The target is bacterial peptide deformylase: MGLLKVARMGHPVLVAKAAEVSPEDLAGDRIQRLIDDMIDTMRDERGVGLAAPQVHESLRLFVMDPGPTEEGDGEGGAANRPAVDPDSGLRVLVDPVLTPRGGDRLQLWEGCLSIPGIRGLTERHAAVEVRYLDRNGREQHEVFEDFPAAVVQHENDHLDGLFFFSRMPDLTRIAFDDELARHGSLDEDEGELPDAGSPAAGENSPAG

The starting minibinder is: MLTVKEMFEKNGYEVKNLNNEAVFSDGIPPSRIILAEKDGKEYDAFVLYEADEIESLDDLYEFEEI

Predicted complex (target, then binder):
């Protein structure tokens, strides 16, 4: 368990539409402490994202750290060098607005801290553009691709009261983790994440 | 560093399945699920999707008996 208690599926906060964060509240100690506590909770869980509704706060706020990227889209170009700056991938997103970019899709076996032990096969946009405020209220505009795109879409869905179930094209494709370990698919391209900047997923993708 | 399969075998496990599908959650980064066996017991674990080699079984996520 992290520093904040993680809400589990069935709690009403997870199915509500979250409220925007006013500039006054964002500048205040309460929201800034919530942000710090969410980062600590995400780190304690060893996770890559955490939305405020998952910690019982119905606010349009989430944190994510999908890891650094090689493209240096953040300043510093710290991809593949995580020990140099452990916070290089960290984002705090307030009042985010997502716009899909391009037509490529990802399929992933997706789970959630609020739904332990279960994954479903989802379909996500492979790239999204995000406009958001950082924790200091400054406007940010980023494009996320591949796994970071999946993370940002996952966390944003929590702000709209949605679980990954809403992103599953076929609701029979749901499984416990241990059953996936025993019986997982051998389809090489299903669930594979394309590399950023690759022409298409599938480099070395055929089995054998 | 060894491949995932070699590292398990070095530690007395047999890898029964190494899933090619990516899994993720807000609780773990993109990974592949592993099924391993030792002394008649089954174990699952998650290895980072892009990792071809690991330095030890401690690099795995959620390595546990199932």
């Amino acid at each position: 368990m992290g520093l904040l208690k993680v809400a589990r599926m069935g709690h009403p906060v997870l199915v509500a539409k979250a409220a925007e964060v006013s500039p006054e509240d964002l500048a205040g100690d309460r929201i800034q402490r919530l942000i710090d506590d969410m980062i600590d909770t995400m780190r304690d869980e060893r996770g890559v994202g955490l939305a405020a509704p998952q910690v019982h706060e119905s606010l349009r706020l989430f944190v994510m750290d999908p890891g650094p990227t090689e493209e240096g889209d953040g300043e510093g170009g710290a991809a593949n060098r995580p020990a140099v700056d452990p916070d290089s991938g960290l984002r705090v997103l307030v009042d985010p607005v997502l716009t899909p970019r391009g037509g490529d899709r990802l399929q992933l076996w997706e789970g959630c801290l609020s739904i332990p032990g279960i994954r479903g096969l989802t379909e996500r946009h492979a790239a999204v553009e995000v406009r958001y405020l950082d924790r200091n209220g400054r406007e940010q505009h980023e494009v996320f691709e591949d796994f970071p795109a999946a993370v940002v879409q996952h966390e944003n869905d929590h702000l709209d009261g949605l679980f990954f179930f809403s992103r599953m094209p076929d609701l029979t494709r749901i499984a416990f983790d241990d059953e996936l370990a025993r019986h997982g698919s051998l389809d090489e391209d299903e669930g594979e994440l394309p590399d950023a900047g690759s022409p298409a997923a599938g480099e070395n993708s055929p089995a054998g | 560093m060894l491949t995932v399969k070699e590292m398990f075998e070095k530690n007395g496990y047999e890898v029964k399945n190494l899933n090619n599908e990516a899994v993720f959650s807000d609780g773990i980064p993109p990974s592949r699920i592993i099924l391993a066996e030792k002394d008649g017991k089954e174990y699952d674990a998650f290895v980072l999707y892009e990792a071809d080699e690991i330095e030890s079984l401690d690099d795995l996520y959620e390595f546990e008996e199932i």

All structures and binding effects described here are computed, not measured.

Does changing the binder's asparagine 20 to phenylalanine, aspartate 44 to serine and tyrosine 61 to proline reduce binding? On the target, the first grazes Ser185, the second skims Asp177, Asp178 and Ala181, and the third rests on Arg46.

Yes, predicted binding falls sharply. The variant cannot be placed reliably, and no single change can be blamed.

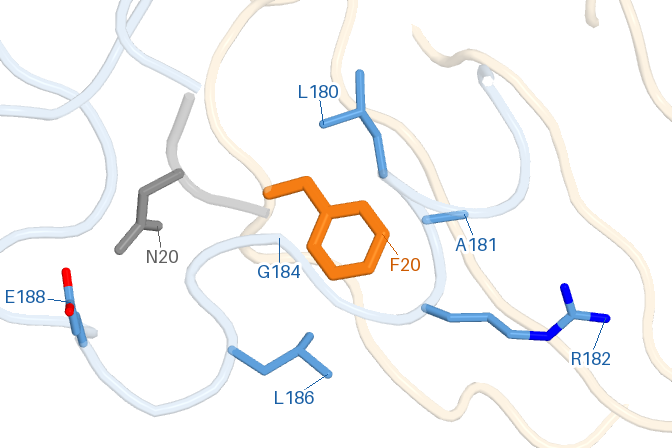
Asparagine 20 to phenylalanine near target Gly184 and Leu186, with the old side chain gray, the new orange and target residues blue. Dashes in these pictures mark polar contacts in a single prediction; the text counts only contacts that most of the models share.

Binder Pro30 lies against target Phe147. If we changed proline 30 to leucine, should we expect improvement?

Yes, improvement is expected, and this variant becomes the reference, the design that later changes build on. Leu30 still meets target Phe147, and the binder shifts position. A longer, more flexible hydrophobic residue may fit that ring better.

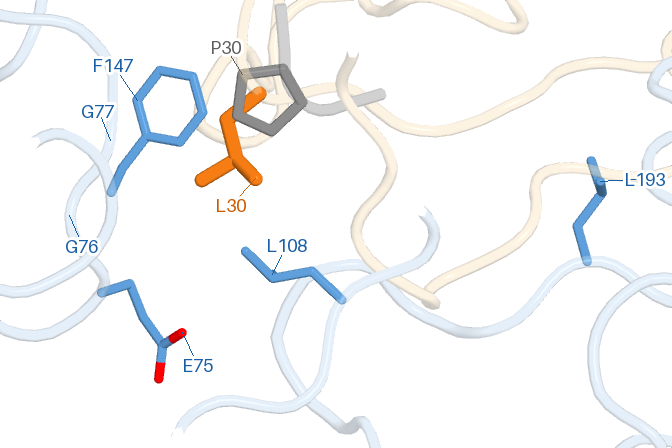
Proline 30 to leucine near target Leu108 and Phe147.

Could you tell me whether leucine 18 to isoleucine, glycine 27 to alanine and glutamate 62 to glutamine tend to improve or spoil binding? Binder Leu18 has no lasting contact, Gly27 brushes target residues 45–47 and Leu113, and Glu62 sits near target Asp177.

They improve predicted binding and are kept. Ile18 grazes target Leu186, Ala27 settles against target Leu113, and Gln62 has no steady partner. Added packing or relief of charge repulsion could explain the gain.

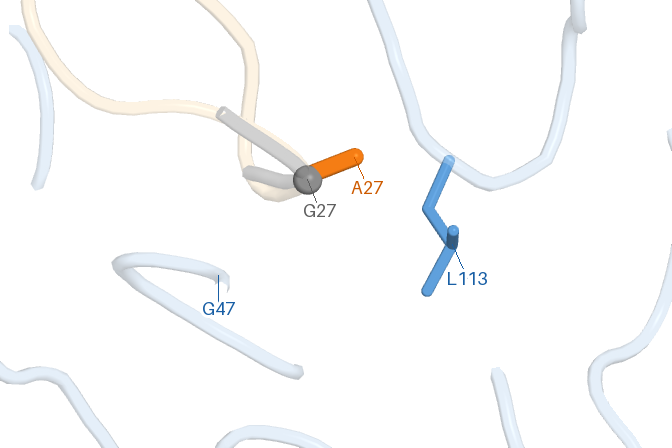
Glycine 27 to alanine near target Gly47 and Leu113.

Is it worth changing glutamate 21 to phenylalanine, leucine 35 to tyrosine and aspartate 44 to methionine? On the target, the first meets Trp109, the second meets Ala181 and Arg182, and the third skims their helix.

Not for binding; little difference is expected, and the reference stands. Phe21 spreads across target residues including Trp109 and Leu180, Tyr35 keeps the same partners, and Met44 meets target Asp177 and Ala181. Binder Asn17 loses its hydrogen bond and Asn19 switches partners, perhaps offsetting the extra packing.

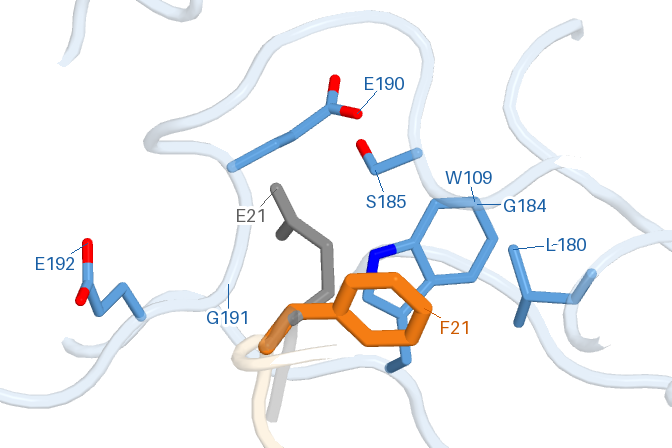
Glutamate 21 to phenylalanine near target Trp109, Leu180 and Gly184.

Binder Asn19 hydrogen-bonds to target Leu180's backbone, Asn20 grazes target Leu186, and Leu35 meets target Ala181 and Arg182. Does changing asparagine 19 to isoleucine, asparagine 20 to leucine and leucine 35 to tyrosine reduce binding?

Yes, a large drop is predicted, with no dependable complex. Tyr35 appeared in a tolerated combination, so suspicion falls on replacing the asparagines.

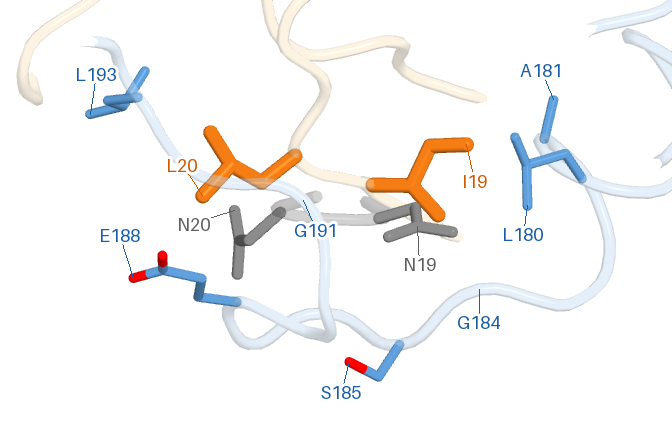
Asparagine 19 to isoleucine and asparagine 20 to leucine near target Leu180 and Gly184.

If we changed only asparagine 20 to leucine, where the binder brushes target Leu186, should we expect improvement?

No, expect a steep decline. This change alone leaves the binder's placement uncertain, which so faint a contact does not explain. Asparagine adopts backbone angles that leucine disfavors, so it may shape the binding loop that follows.

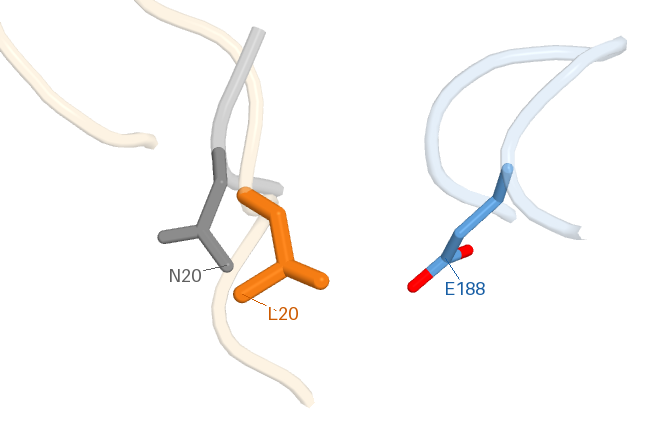
Asparagine 20 to leucine near target Glu188.

Would asparagine 19 to isoleucine, isoleucine 33 to alanine and phenylalanine 63 to leucine tend to improve or spoil binding? On the target, the first bonds to Leu180's backbone, the second contacts Asp177, Leu180 and Ala181, and the third touches nothing consistently.

They are predicted to spoil it. Ile19 trades its hydrogen bond for packing, Ala33 reaches only target Ala181, and Leu63 stays unengaged. Either of the first two, both on strands, could loosen the hold on the target helix.

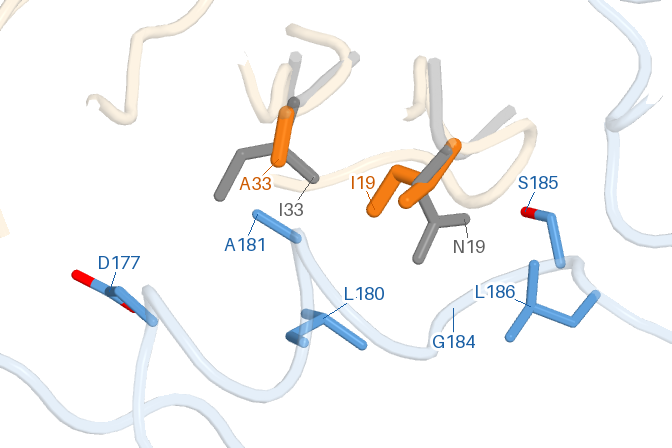
Asparagine 19 to isoleucine and isoleucine 33 to alanine near target Asp177, Leu180 and Ala181.

Binder Ile28 skims target Gly47, Val48 and Arg119, Leu35 meets target Ala181 and Arg182, and Ile54 has no steady contact. Are isoleucine 28 to threonine, leucine 35 to isoleucine and isoleucine 54 to tyrosine worth trying?

Probably not; binding is predicted to fall greatly. The new residues make much the same contacts, but the binder shifts and its Pro29 leaves target Val48. Which change causes this is unclear.

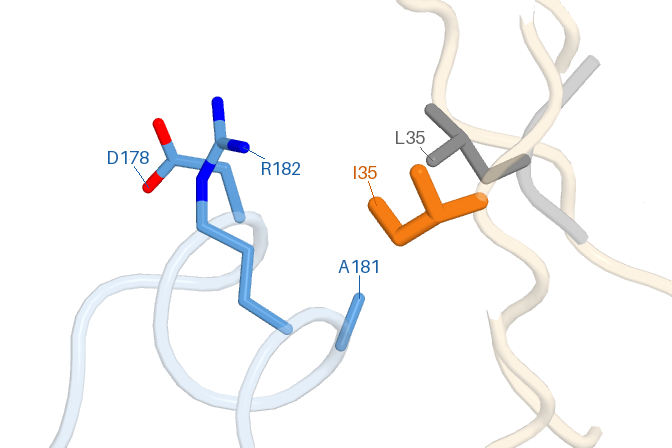
Leucine 35 to isoleucine near target Ala181 and Arg182.

Binder Leu30 rests on target Phe147. Does returning leucine 30 to proline reduce binding?

Yes, predicted binding drops steeply, so leucine stays. Pro30 still touches target Phe147, suggesting that closeness of fit or backbone freedom matters more than contact alone.

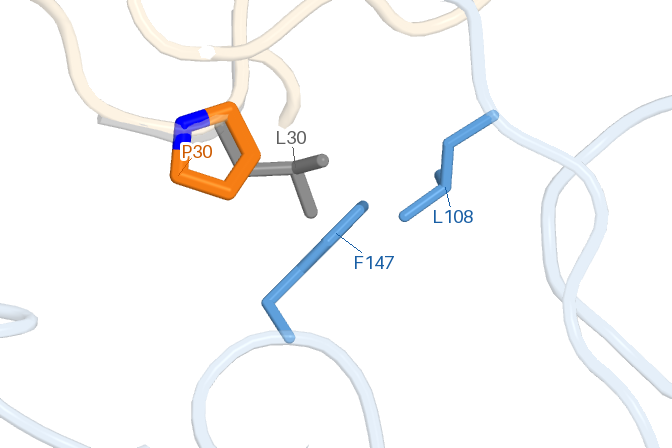
Leucine 30 to proline near target Leu108 and Phe147.

If we changed alanine 22 to isoleucine, alanine 27 to tyrosine and leucine 35 to glutamine, should the binder improve? On the target, the first pairs backbones with Trp109, the second meets Leu113, and the third meets Ala181 and Arg182.

No, expect a severe decline, with no reliable placement. Tyrosine may crowd the space at binder position 27, though that change is not isolated.

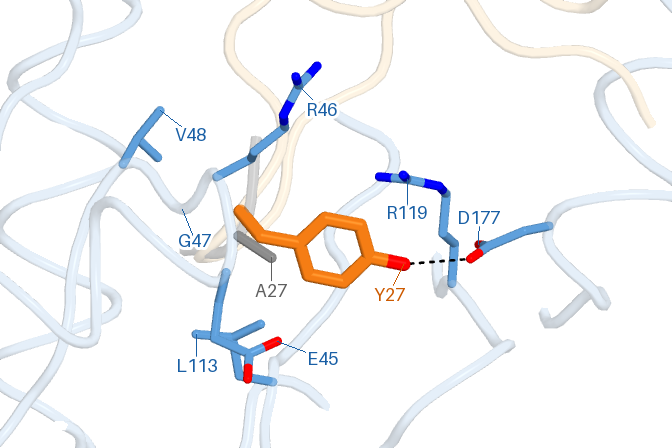
Alanine 27 to tyrosine near target Gly47, Val48 and Leu113.

Binder Asp26 hydrogen-bonds to target Gln54, His154 and the backbones of Val48, Gly49 and Leu113. Binder Asp44 grazes, and Ile66 rests on, target Asp178. Can you say whether aspartate 26 to tyrosine, aspartate 44 to histidine and isoleucine 66 to tyrosine help or spoil binding?

They spoil predicted binding badly, leaving no trustworthy complex. A bulky ring disrupting Asp26's polar network is a likely cause, although the other changes may contribute.

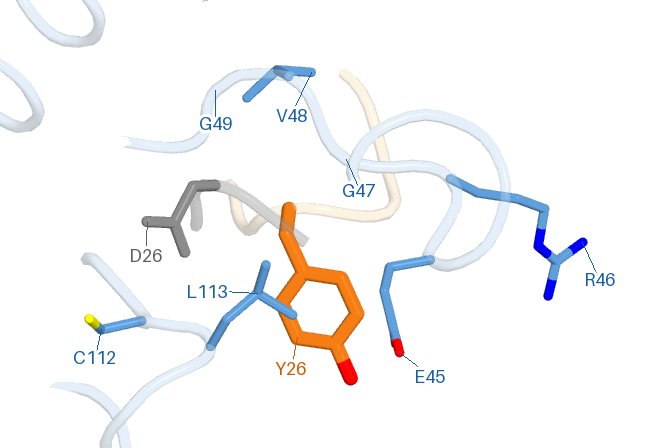
Aspartate 26 to tyrosine near target Val48, Gly49, Cys112 and Leu113.

Binder Ala22 pairs backbones with target Trp109, Asp44 skims the target helix around Asp178, and Glu64 has no lasting partner. Would alanine 22 to arginine, aspartate 44 to glutamate and glutamate 64 to arginine be worthwhile?

Probably, yes. A gain is predicted, and this becomes the reference. Arg22 keeps the pairing, lies along target Leu108 and bonds to target Gln107's backbone. Glu44 bonds to target Asp178's backbone despite the nearby negative charge of Asp177, while binder Arg64 stays unengaged. Longer reach at 22 or 44 may be responsible.

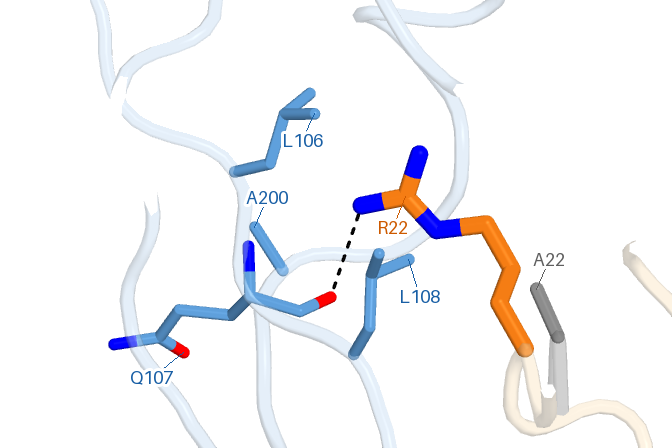
Alanine 22 to arginine near target Gln107 and Leu108.

Does changing asparagine 19 to isoleucine, leucine 35 to tyrosine and phenylalanine 46 to tyrosine reduce binding? On the target, the first bonds to the Leu180 and His183 backbones, the second meets Ala181 and Arg182, and the third meets Arg119.

Yes, modelled binding falls. Both tyrosines keep their predecessors' partners, but Ile19 merely rests on target Gly184. The binder shifts, and its Asn17 and Glu44 also lose hydrogen bonds, which plausibly contributes to the decline.

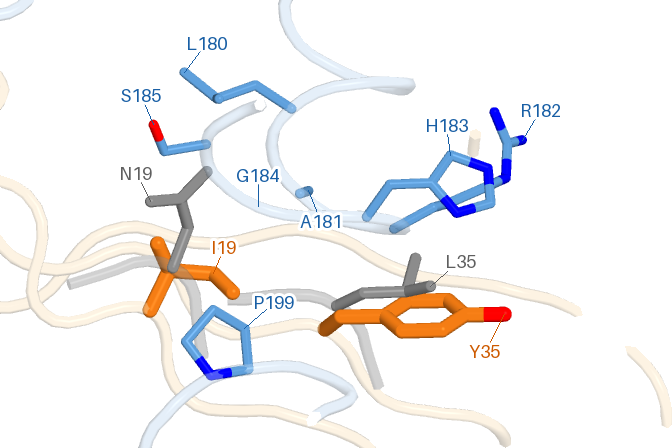
Asparagine 19 to isoleucine and leucine 35 to tyrosine near target Leu180 through Ser185.

Binder Asn19 and Phe46 keep those contacts in the reference, while Asn20 grazes target Ser185. Should we expect improvement from asparagine 19 to isoleucine, asparagine 20 to leucine and phenylalanine 46 to tyrosine?

No, expect a large decline. Placement is again uncertain, consistent with the effect of Leu20 alone.

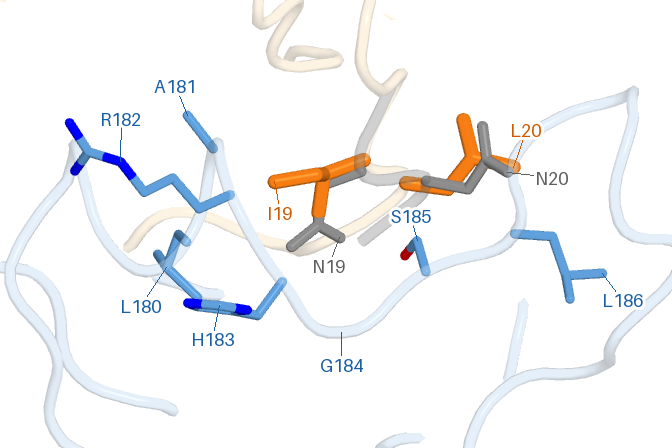
Asparagine 19 to isoleucine and asparagine 20 to leucine, overlaid on the reference pose near target Leu180, His183 and Ser185.

Do leucine 35 to tyrosine, glutamate 44 to threonine and isoleucine 66 to valine tend to improve or spoil binding? On the target, the first meets Ala181 and Arg182, the second bonds to Asp178's backbone beside Asp177, and the third brushes Asp178 and Arg182.

They improve predicted binding and join the reference. Tyr35 retains both partners, while Thr44 and Val66 settle against target Asp178. Removing negative charge beside this acidic patch may help, though the changes are not separated.

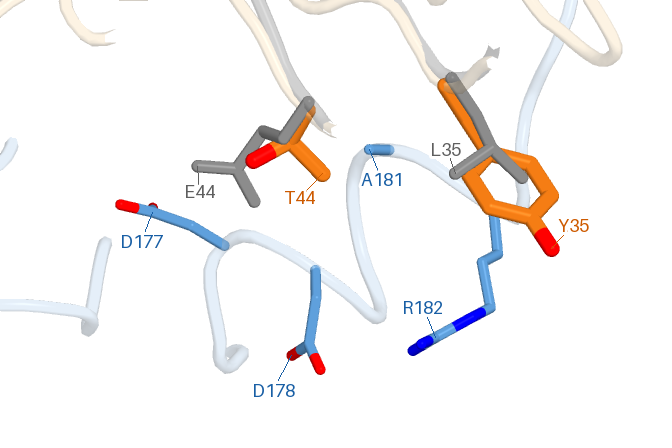
Leucine 35 to tyrosine and glutamate 44 to threonine near target Asp177, Asp178, Ala181 and Arg182.

Binder Ile18 grazes target Leu186, Val23 lies against target Trp109 and Arg119, and Ile34 skims target Ala181. Are isoleucine 18 to tyrosine, valine 23 to lysine and isoleucine 34 to phenylalanine worth it?

Probably not; a heavy loss is predicted, with no dependable complex. Lysine might repel target Arg119, or the larger rings might disturb the binder's strands.

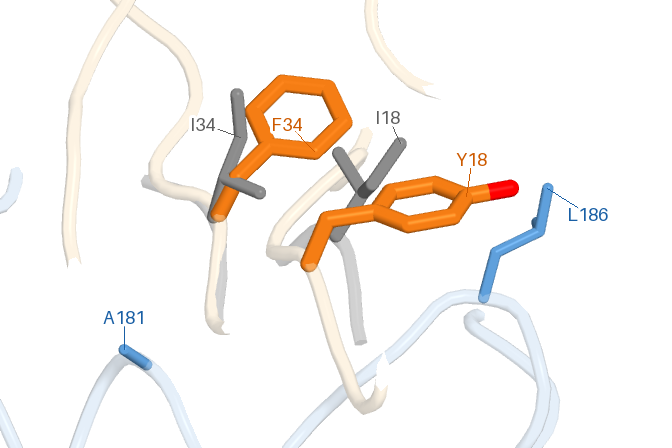
Isoleucine 18 to tyrosine and isoleucine 34 to phenylalanine, overlaid on the reference pose near target Ala181 and Leu186.

The best design carries Ile18, Arg22, Ala27, Leu30, Tyr35, Thr44, Gln62, Arg64 and Val66, and is predicted to bind far better than the start: MLTVKEMFEKNGYEVKNINNERVFSDAIPLSRIIYAEKDGKEYTAFVLYEADEIESLDDLYQFREV

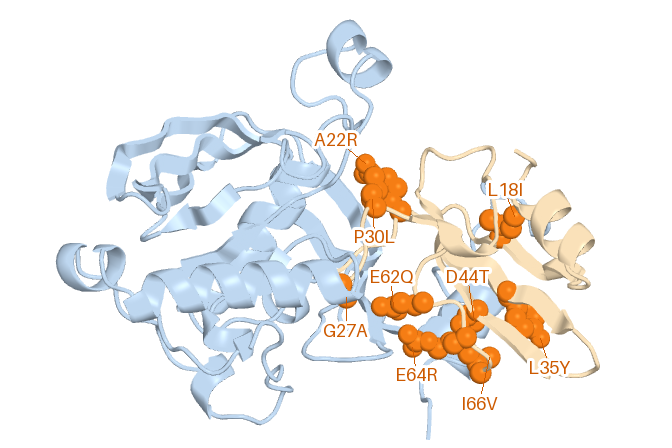
The final complex, with the target pale blue, the binder pale orange and changed side chains as orange spheres.

The predictions favor a binder loop that pairs with the target's backbone, with aromatic Phe24 against target Leu108, Phe147, Ala150 and Val151, and Asp26 bonded to target Gln54 and His154. Around these, they favor leucine at 30, a small residue at 27, hydrophobic Val23, and Arg22, which in the final model forms a salt bridge with target Asp146.

Along the target helix from Asp177 to Arg182, they favor hydrogen bonds from binder Asn17 and Asn19, sizable packing side chains at 33 and 35, Glu42 paired with target Arg182, and neutral residues at 44 and 62. They argue most directly against leucine at 20 and proline at 30. Evidence from combined changes also cautions against isoleucine at 19, lysine at 23 and bulky rings at 26 or 27.